# Reshaping a nanobody against a cyanobacterial DUF5615 protein

The target was a DUF5615 domain-containing protein from Cyanobacteriota, possibly one domain of a longer chain, and the binder was a nanobody (VHH). All structures and outcomes here are model predictions that have not been checked by experiment.

Target sequence: MSAIRLYIDEDSMDKDLIRALRARNVDVITVLETETEGQLDEEQLNLATSQNRVLYSHNIADFCQLHTEFIAEGKTHAGIALLSQDYSIGEQLRAILGLIATKTAEEMQNQLEFLSKYLRNG

Starting nanobody: QVQLVESGGGLVQPGGSLRLSCAASGFTFSSYMMNWYRQVPGQGLEWVTSINTDGGTAYADSVKGRFTVSRDNPKSTVSLQMNSLKPEDTGVYYCMALKNYGGSEPHWGQGTQVTVSS

Backbone model:
């Protein structure tokens, strides 16, 4: 069983989030580090998948739709983790760490997760 | 035999509320992500909301704060509470079930009409 490794898409990049994740020894890569801009969502998902990374994104509707299409077409991906950008960086960090603490990379295969579940305190 | 049957649609005034229900049979409901889509006349299907097997939810920006999705696994139902309805919410609402790993065809209901008009 392997720890989750992340890919953060272009619209979800935040320097403070990335720094905080890396300070916690989370293996994370961004679209900026691939030196590609304006990639389609499918291209980013395929790139993340080729590196066995879970894609983290704020583009919830687009990736929900893309996930449905992948599953229906028999395509595979390494996982999609979604959270609204309306959450603070601290909340985004907590949600991501919650996912990593509860799921393995293998358990994320072809899975779509809504990370808001990790932020509900009652 | 797999079935998804939506109910609860109707005619409502702007600002009103409706509660849609989708009753499922013929598959292991608790293993499926449940989804609501809508068909606005002259447009393709629009994703509205999803609720995953673990209860996690997400909403389209256009309905966030107004719509609430829930599931009752013992009763094999998913529900959509729609508040503060607007004319642009008019459409046919479809329930869709997707098993959250590859090769699985989505299961679709036949839809229920929601009309928001004064």
């Amino acid at each position: 069983m392997s720890a989750i490794r992340l890919y953060i898409d272009e619209d979800s990049m935040d320097k403070d989030l990335i720094r905080a994740l890396r300070a916690r020894n989370v293996d994370v890569i961004t679209v900026l580090e691939t030196e590609t801009e304006g990639q389609l969502d499918e291209e980013q998902l395929n790139l993340a998948t080729s590196q066995n990374r879970v894609l983290y994104s704020h583009n919830i509707a687009d990736f929900c739709q893309l996930h449905t299409e992948f599953i229906a077409e028999g395509k595979t991906h390494a996982g999609i983790a979604l959270l609204s950008q309306d959450y603070s960086i601290g909340e985004q960090l907590r949600a991501i760490l919650g996912l990593i603490a509860t799921k393995t990379a293998e358990e994320m295969q072809n899975q779509l997760e809504f990370l808001s579940k990790y932020l509900r305190n009652g | 035999q797999v079935q998804l049957v939506e109910s609860g649609g109707g005619l409502v005034q702007p600002g009103g509320s409706l509660r849609l229900s989708c009753a499922a049979s013929g598959f292991t409901f608790s293993s499926y992500m449940m989804n609501w889509y809508r068909q606005v006349p002259g447009q393709g299907l629009e994703w509205v909301t999803s609720i995953n097997t673990d209860g996690g939810t997400a909403y389209a920006d256009s309905v966030k704060g107004r719509f609430t999705v829930s599931r009752d696994n013992p009763k094999s139902t998913v529900s959509l509470q729609m508040n503060s309805l607007k004319p642009e919410d008019t459409g046919v609402y479809y329930c869709m079930a997707l098993k959250n790993y590859g090769g699985s065809e989505p299961h679709w209901g036949q839809g229920t009409q929601v009309t928001v008009s004064s």

Residues are numbered sequentially along each chain, not by an antibody scheme. The starting design lay across a helical surface and a neighboring strand. Framework residue Trp47 rested on the target's helical Ile60, Ala61 and Cys64, while CDR3 covered target His67, Thr68, Ile71 and Ala72 and reached Gln111 on the strand. CDR2 gathered around target Phe114 and formed a salt bridge with Lys117.

Each mutant was made from, and compared with, the best design so far, called the baseline. Edited residues always belong to the nanobody, and their contact partners to the target.

## 1. Asn52→Ile + Ser104→Thr

Asn52 in CDR2 hydrogen-bonded to the target's Leu112 backbone and lay against Phe114. Ser104 in CDR3 grazed Ile71 and Ala72.

The mutant was predicted to bind much worse, with no reliable pose. Isoleucine cannot make a side-chain hydrogen bond, which may have mattered, though the two edits cannot be separated.

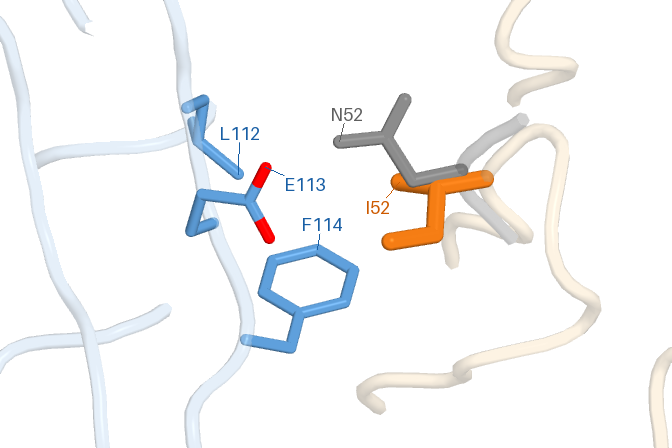
Asn52→Ile beside target Leu112, Glu113 and Phe114, with the old side chain gray, the new one orange and target residues blue. Throughout, dashed lines are the polar contacts of just the one model drawn; the text counts only contacts that most of the models share.

## 2. Ser50→Asn + Gly56→Lys + Glu105→Gln + Pro106→Trp

In CDR2, Ser50 sat against target Phe114, and Gly56 brushed Phe114 and Lys117. In CDR3, Pro106 rested on Ala72, which Glu105 only skimmed.

Predicted affinity decreased sharply, and the model could not place the nanobody confidently. Lysine may have been repelled by target Lys117, or tryptophan may have crowded the helix.

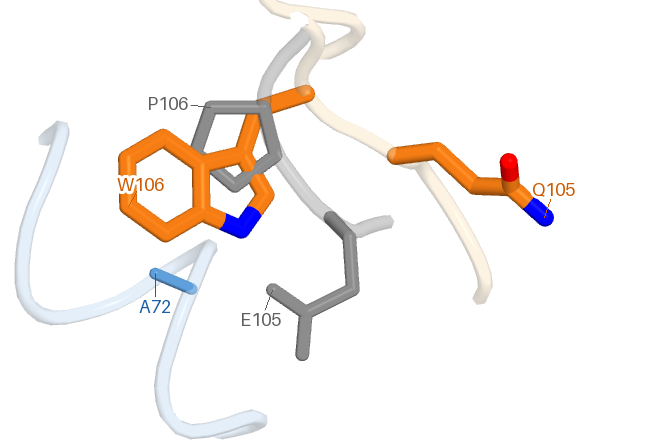
Pro106→Trp and Glu105→Gln near target Ala72, laid onto the baseline's pose.

## 3. Met33→Thr + Met96→Thr

Met33 in CDR1 lightly touched target His67, and Met96 in CDR3 packed against Thr68.

The predicted effect was strongly negative, and no dependable complex emerged. Replacing long, flexible methionines with short, branched threonines may have left gaps against the helix.

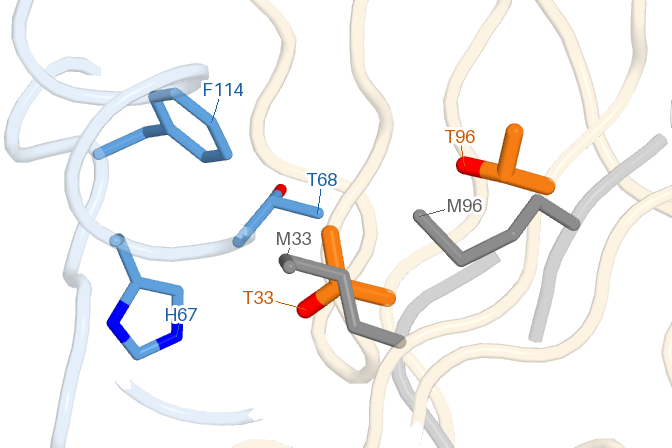
Met33→Thr and Met96→Thr with target His67, Thr68 and Phe114.

## 4. Ser50→Phe + Gly56→Ser + Leu98→Phe + Tyr101→Arg

Ser50 contacted target Phe114, with Gly56 loosely alongside. In CDR3, Leu98 covered target Thr68 and Ile71, while Tyr101 grazed Ile71 and Asn110.

This combination was predicted to bind far worse and had no trustworthy pose. Aromatic rings at the already packed positions 50 and 98 could have held the surfaces apart.

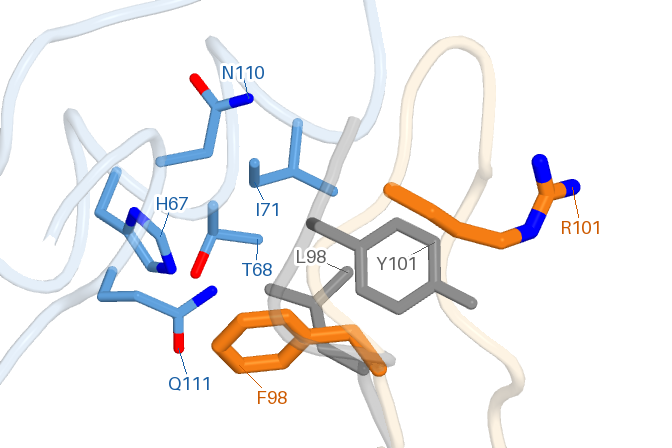
Leu98→Phe and Tyr101→Arg laid onto the baseline's pose, near target His67, Thr68, Ile71, Asn110 and Gln111.

## 5. Thr57→Lys + Asn100→Asp + Gly102→Asn + Gly103→Asn

Asn100 in CDR3 hydrogen-bonded to target His67 and Gln111. The others made glancing contacts: Thr57 with Phe114 and Ser116, Gly102 with Ile71 and Asn110, and Gly103 with Ile71 and Gly74.

Predicted affinity decreased, and the pose became uncertain. Aspartate lacks asparagine's hydrogen-bond donor, and losing the glycines may have restricted the loop.

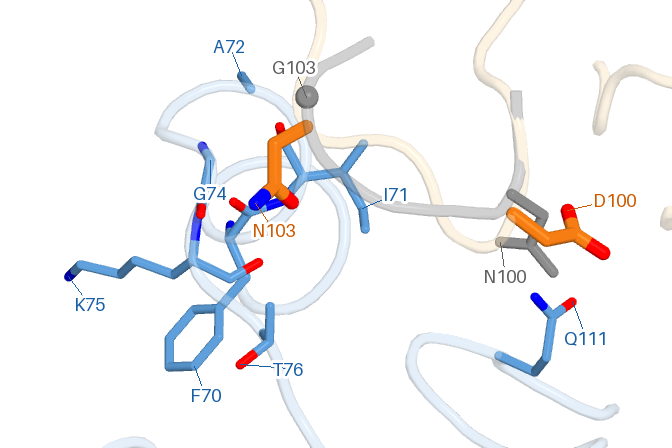
Gly103→Asn and Asn100→Asp laid onto the baseline's pose, near target Ile71, Gly74 and Gln111.

## 6. Gly56→His + Tyr101→Asp + Gly103→Ala + Ser104→Asp

All four original residues were peripheral, with Gly56 near target Phe114 and Lys117 and the CDR3 residues skimming Ile71 and its surroundings.

The predicted effect was heavily negative, with no credible placement. Burying new acidic groups near hydrophobic Ile71 could be costly, but such faint original contacts explain little.

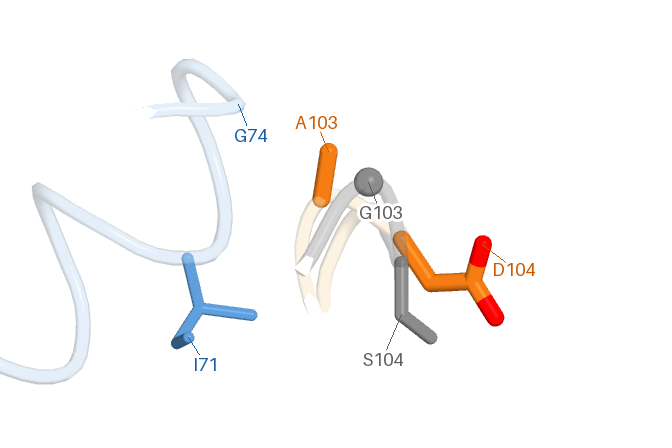
Gly103→Ala and Ser104→Asp laid onto the baseline's pose, beside target Ile71 and Gly74.

## 7. Asn52→Asp + Pro106→Leu

Asn52 touched the target's Leu112 backbone and Phe114 ring, and Pro106 lay on Ala72.

The mutant was predicted to bind much better and became the baseline. Leu106 spanned target Ile71 and Ala72. Elsewhere, nanobody Tyr37 gained a hydrogen bond to Thr68, Trp47 reached Gln65 and Ser104 settled on Ile71, although Leu98 lost Thr68.

Asp52 gave up the old contacts and sat near the like-charged target Glu113. Better coverage of the helix therefore seems the likelier explanation, though neither edit was tried alone.

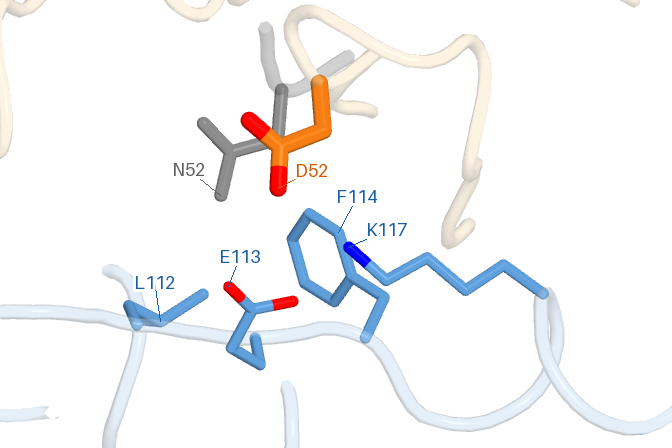
Asn52→Asp with target Leu112, Glu113, Phe114 and Lys117.

## 8. Gly56→Phe + Asn100→Ser

Gly56 hardly reached target Phe114 and Lys117. Asn100 hydrogen-bonded to His67 and, through its backbone, to Gln111.

Predicted affinity was essentially unchanged, so the baseline stayed. Phe56 leaned on target Lys117 and Arg120, while nanobody Asp54 lost its packing on Lys117. Ser100 traded the His67 bond for another to Gln111. Gains and losses may have canceled.

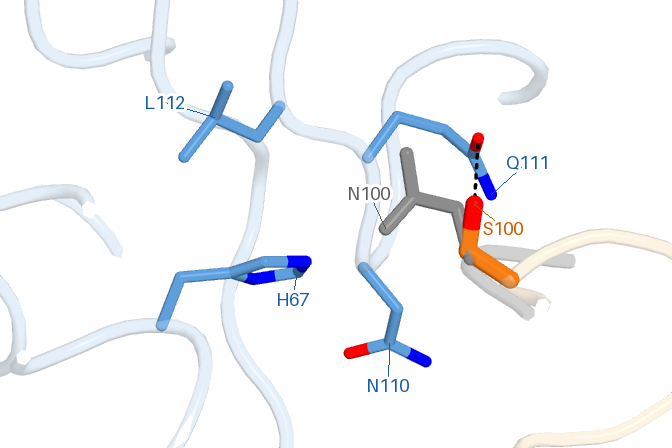
Asn100→Ser among target His67, Asn110, Gln111 and Leu112.

## 9. Ser50→Leu + Ser104→Leu

Ser50 lay against target Phe114, and Ser104 now packed on Ile71.

A steep decrease in affinity was predicted, without a convincing pose. Leucine suits hydrophobic partners chemically, but there may have been too little room at one or both sites.

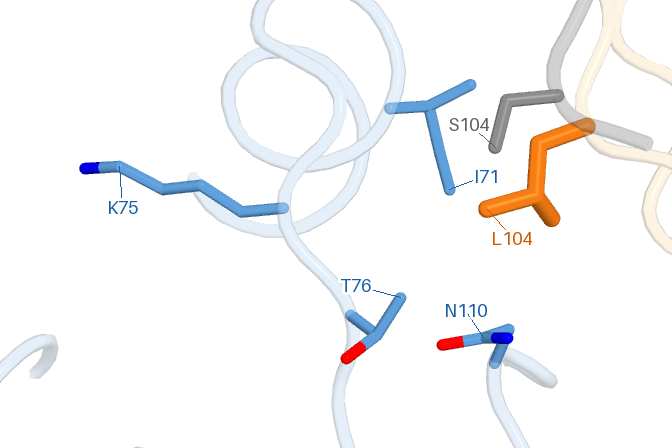
Ser104→Leu near target Ile71, Lys75, Thr76 and Asn110.

## 10. Ser50→Tyr + Ser104→Met

The same serines were replaced, again at target Phe114 and Ile71.

The mutant was predicted to bind far worse. Tyr50 still touched Phe114, and Met104 reached both Ile71 and Asn110, but nanobody Asp54 lost its packing on Lys117. Extra bulk may have displaced CDR2, although the contacts hardly account for so large a drop.

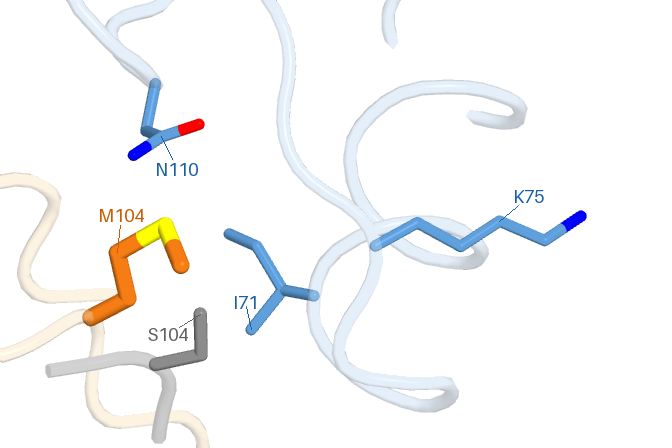
Ser104→Met with target Ile71, Lys75 and Asn110.

## 11. Ser50→Met + Asp54→Tyr

Ser50 adjoined target Phe114. Asp54 in CDR2 formed the salt bridge with Lys117 while lying near the acidic Glu113.

Predicted affinity decreased greatly. Met50 kept the Phe114 contact, and Tyr54 rested on Lys117 but could not pair with its charge. The missing salt bridge and the bulk at position 50 were both plausible causes.

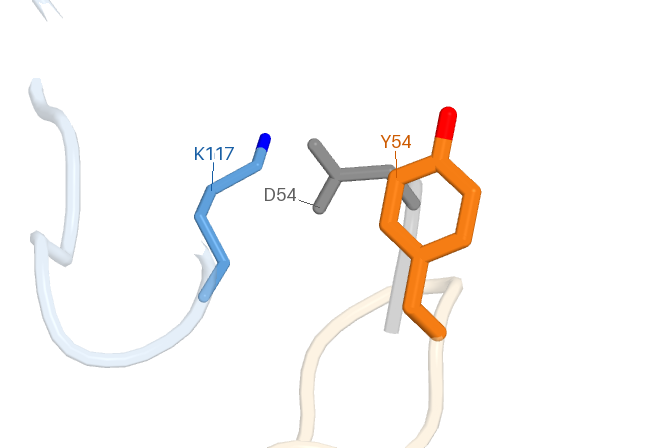
Asp54→Tyr beside target Lys117.

## 12. Leu98→Val + Ser104→Tyr

Both Leu98 and Ser104 packed against target Ile71.

The predicted effect was strongly negative, leaving the binding mode unresolved. Valine may have fallen short of the helix, or tyrosine may have overfilled the space beside it.

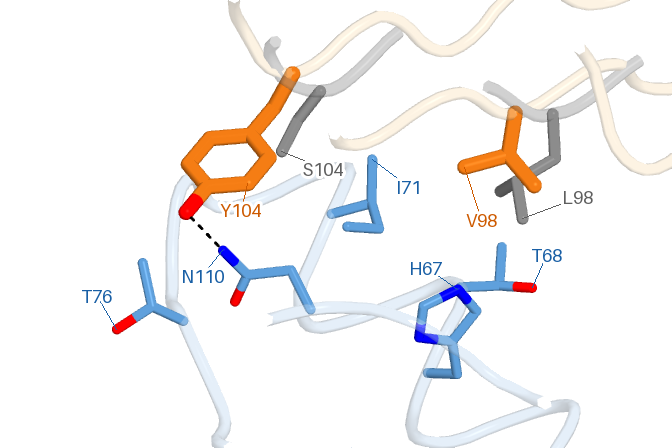
Ser104→Tyr and Leu98→Val near target His67, Thr68, Ile71 and Asn110.

## 13. Asn100→Ser + Ser104→Pro

Asn100 linked target His67 and Gln111, and Ser104 touched Ile71.

The predicted effect was neutral, and neither edit was kept. Ser100 shifted to target Asn110, bonding to its backbone, while Pro104 stayed on Ile71. Nanobody Met33 reached Leu112, and Asp52 gained Phe114 packing and a Lys117 salt bridge. Compact residues seemed tolerable here, but added contacts did not guarantee improvement.

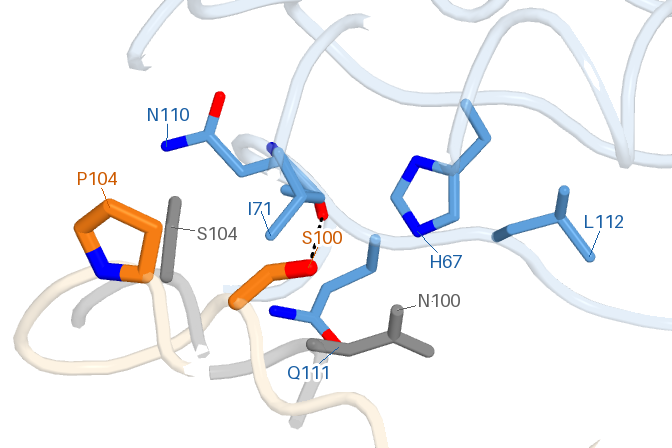
Asn100→Ser and Ser104→Pro with target His67, Ile71, Asn110 and Gln111.

## 14. Gly56→Val + Asn100→Leu + Ser104→Phe + Leu106→Trp

Gly56 skirted target Phe114 and Lys117, and Asn100 bonded to His67 and Gln111. Ser104 and Leu106 shared Ile71, with Leu106 also covering Ala72.

The design was predicted to bind much worse and found no reliable orientation. It removed a polar side chain and put large rings beside the helix, either of which could have disrupted the fit.

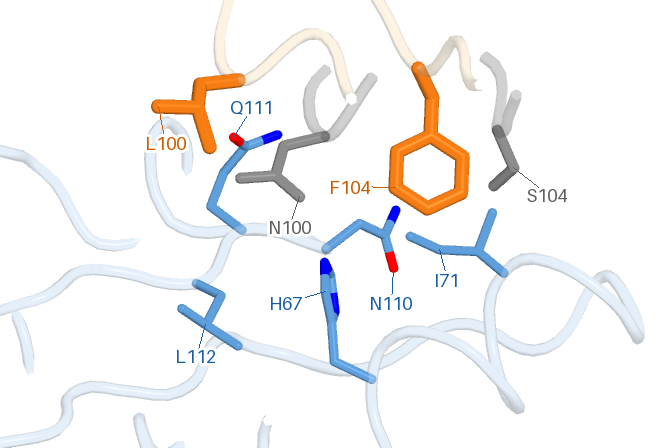
Asn100→Leu and Ser104→Phe near target His67, Ile71, Asn110 and Gln111.

## 15. Tyr32→Phe + Asn100→Ser + Tyr101→Arg + Gly103→Ile

Tyr32 in CDR1 and Gly103 had no lasting target contacts. Asn100 bonded to target His67 and Gln111, and Tyr101 lay on Gln111.

Predicted affinity increased, and all four edits entered the baseline. Ser100 hydrogen-bonded to Gln111 and the Asn110 backbone and touched Ile71. Arg101 kept the Gln111 contact and bonded to the target's Glu107 backbone, despite nearby target Lys103. Phe32 and Ile103 made no steady contacts. Nanobody Asp52 engaged Phe114 and Lys117, and Leu98 reached His67, while Ser104 loosened from Ile71.

The polar network may explain the gain. Ser100 had appeared in neutral mutants and Arg101 in a much poorer one, so context probably mattered.

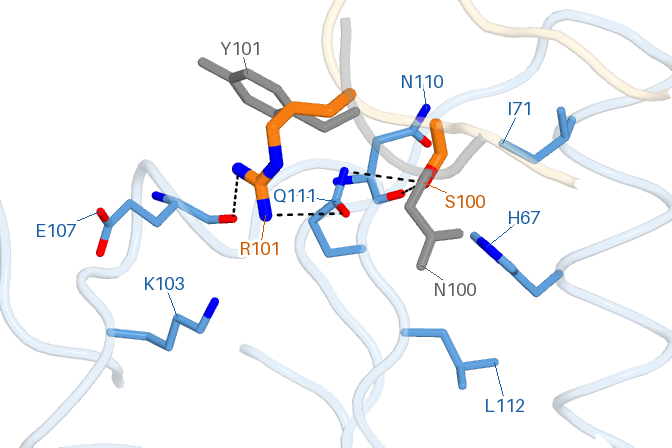
Asn100→Ser and Tyr101→Arg with target Lys103, Glu107, Asn110 and Gln111.

## 16. Ser100→Arg + Arg101→Gln + Ser104→Asp + Glu105→Asp

Ser100 and Arg101 bonded to target Glu107, Asn110 and Gln111 between them. Ser104 and Glu105 just brushed Ile71.

The predicted effect was sharply negative. Arg100 instead bonded to the Leu112 backbone and formed a salt bridge with Glu113. Asp104 lay on Ile71, and Gln101 and Asp105 had no stable partners. Nanobody Tyr37 gained helix contacts, but Asp52 lost Phe114 and Lys117. The new salt bridge apparently could not repay the dismantled network.

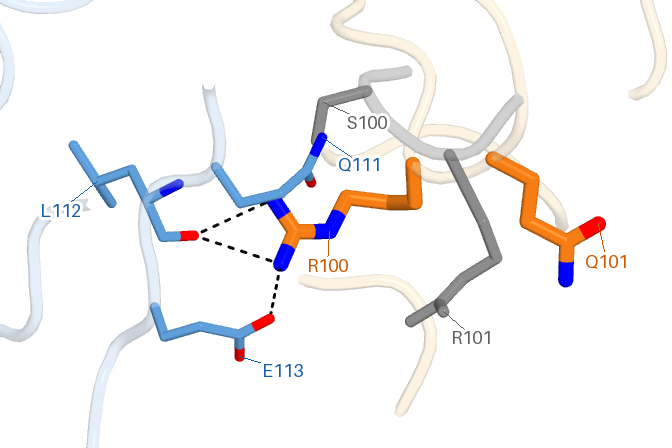
Ser100→Arg and Arg101→Gln near target Gln111, Leu112 and Glu113, with the baseline laid onto the mutant's pose.

## 17. Gly56→Phe + Arg101→Pro

Gly56 sat loosely by target Phe114 and Lys117. Arg101 bonded to the Glu107 backbone and packed on Gln111.

This pair was predicted to bind worse. Phe56 again lay on Lys117 and Arg120, but Pro101 only grazed Gln111. Nanobody Asp52 lost Phe114, while Tyr37 and Ser104 gained helix packing. Since Phe56 had been tolerated in mutant 8, losing arginine was the likelier cause.

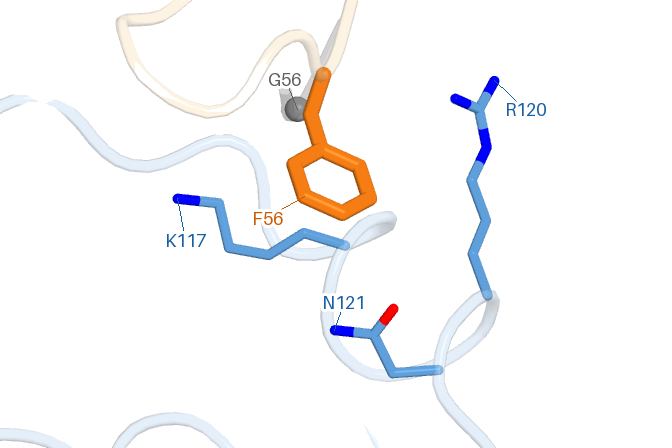
Gly56→Phe beside target Lys117, Arg120 and Asn121.

## 18. Ser50→Glu + Leu98→Tyr

Ser50 touched target Phe114, and Leu98 nestled against His67, Thr68 and Ile71.

Predicted affinity decreased drastically, and no firm pose remained. Both sites may be too confined for larger side chains, and glutamate would also put a charge against a hydrophobic ring.

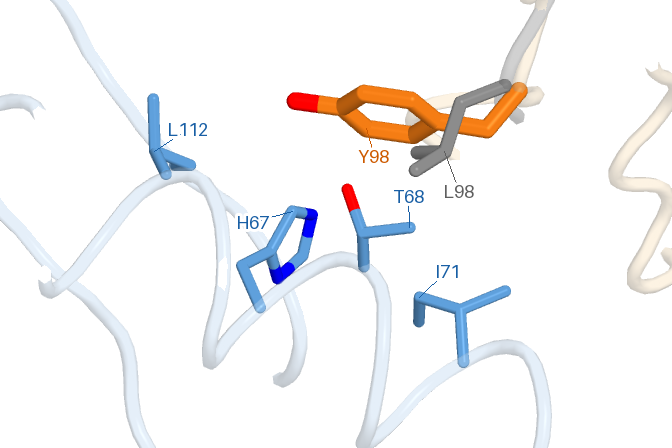
Leu98→Tyr laid onto the baseline's pose, among target His67, Thr68, Ile71 and Leu112.

## 19. Asp54→Glu + Gly56→Glu

Asp54 paired with target Lys117 but lay near Glu113. Gly56 made only passing contact with Phe114 and Lys117.

The predicted effect was positive, and both edits were kept. Glu54 preserved the salt bridge, and neither it nor Asp52 remained close to Glu113. Glu56 packed along target Phe114, Ser116 and Lys117, hydrogen-bonded to Ser116 and the Lys117 backbone, and formed a salt bridge with Arg120. Nanobody Tyr37 also packed on Thr68. Glutamate's reach and charge probably suited this basic patch, though the edits share the credit.

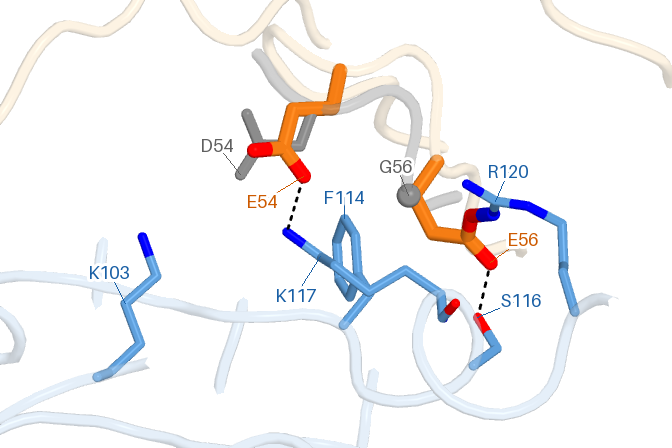
Gly56→Glu and Asp54→Glu with target Phe114, Ser116, Lys117 and Arg120.

## The final design and what the target favors

Mutant 19 was the best overall, predicted to bind far better than the start and with a confidently modelled interface. It carried Tyr32→Phe + Asn52→Asp + Asp54→Glu + Gly56→Glu + Asn100→Ser + Tyr101→Arg + Gly103→Ile + Pro106→Leu.

Final nanobody: QVQLVESGGGLVQPGGSLRLSCAASGFTFSSFMMNWYRQVPGQGLEWVTSIDTEGETAYADSVKGRFTVSRDNPKSTVSLQMNSLKPEDTGVYYCMALKSRGISELHWGQGTQVTVSS

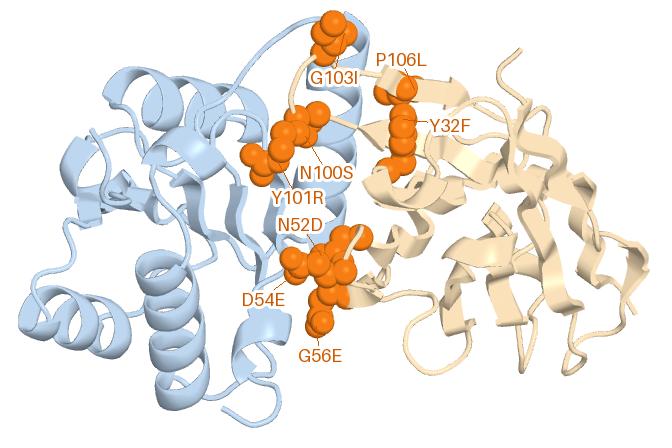
The final complex, with the target pale blue, the nanobody pale orange and side chains that differ from the start as orange spheres.

Along the target's helical surface, from Ile60 to Ala72, the predictions favor close, mostly hydrophobic coverage: the nanobody's framework Tyr37 and Trp47, then flexible or medium-sized aliphatic side chains at Met96, Leu98 and Leu106. Near target Glu107, Asn110 and Gln111, they favor hydrogen bonding from a small polar residue at nanobody position 100 and a long donor such as arginine at 101.

Around target Phe114, they favor keeping the nanobody's Met33 and its small Ser50 and Ala58. Beside that ring, acidic side chains at nanobody positions 52, 54 and 56 complement target Lys117 and Arg120, preferably while staying clear of Glu113.

The predictions disfavor enlarging nanobody Ser50, replacing Leu98, adding bulk at 104 or tryptophan at 106, and giving up the charge at 54 or the hydrogen bonds at 100 and 101. Because every mutant combined edits, these preferences are inferences from patterns rather than isolated effects.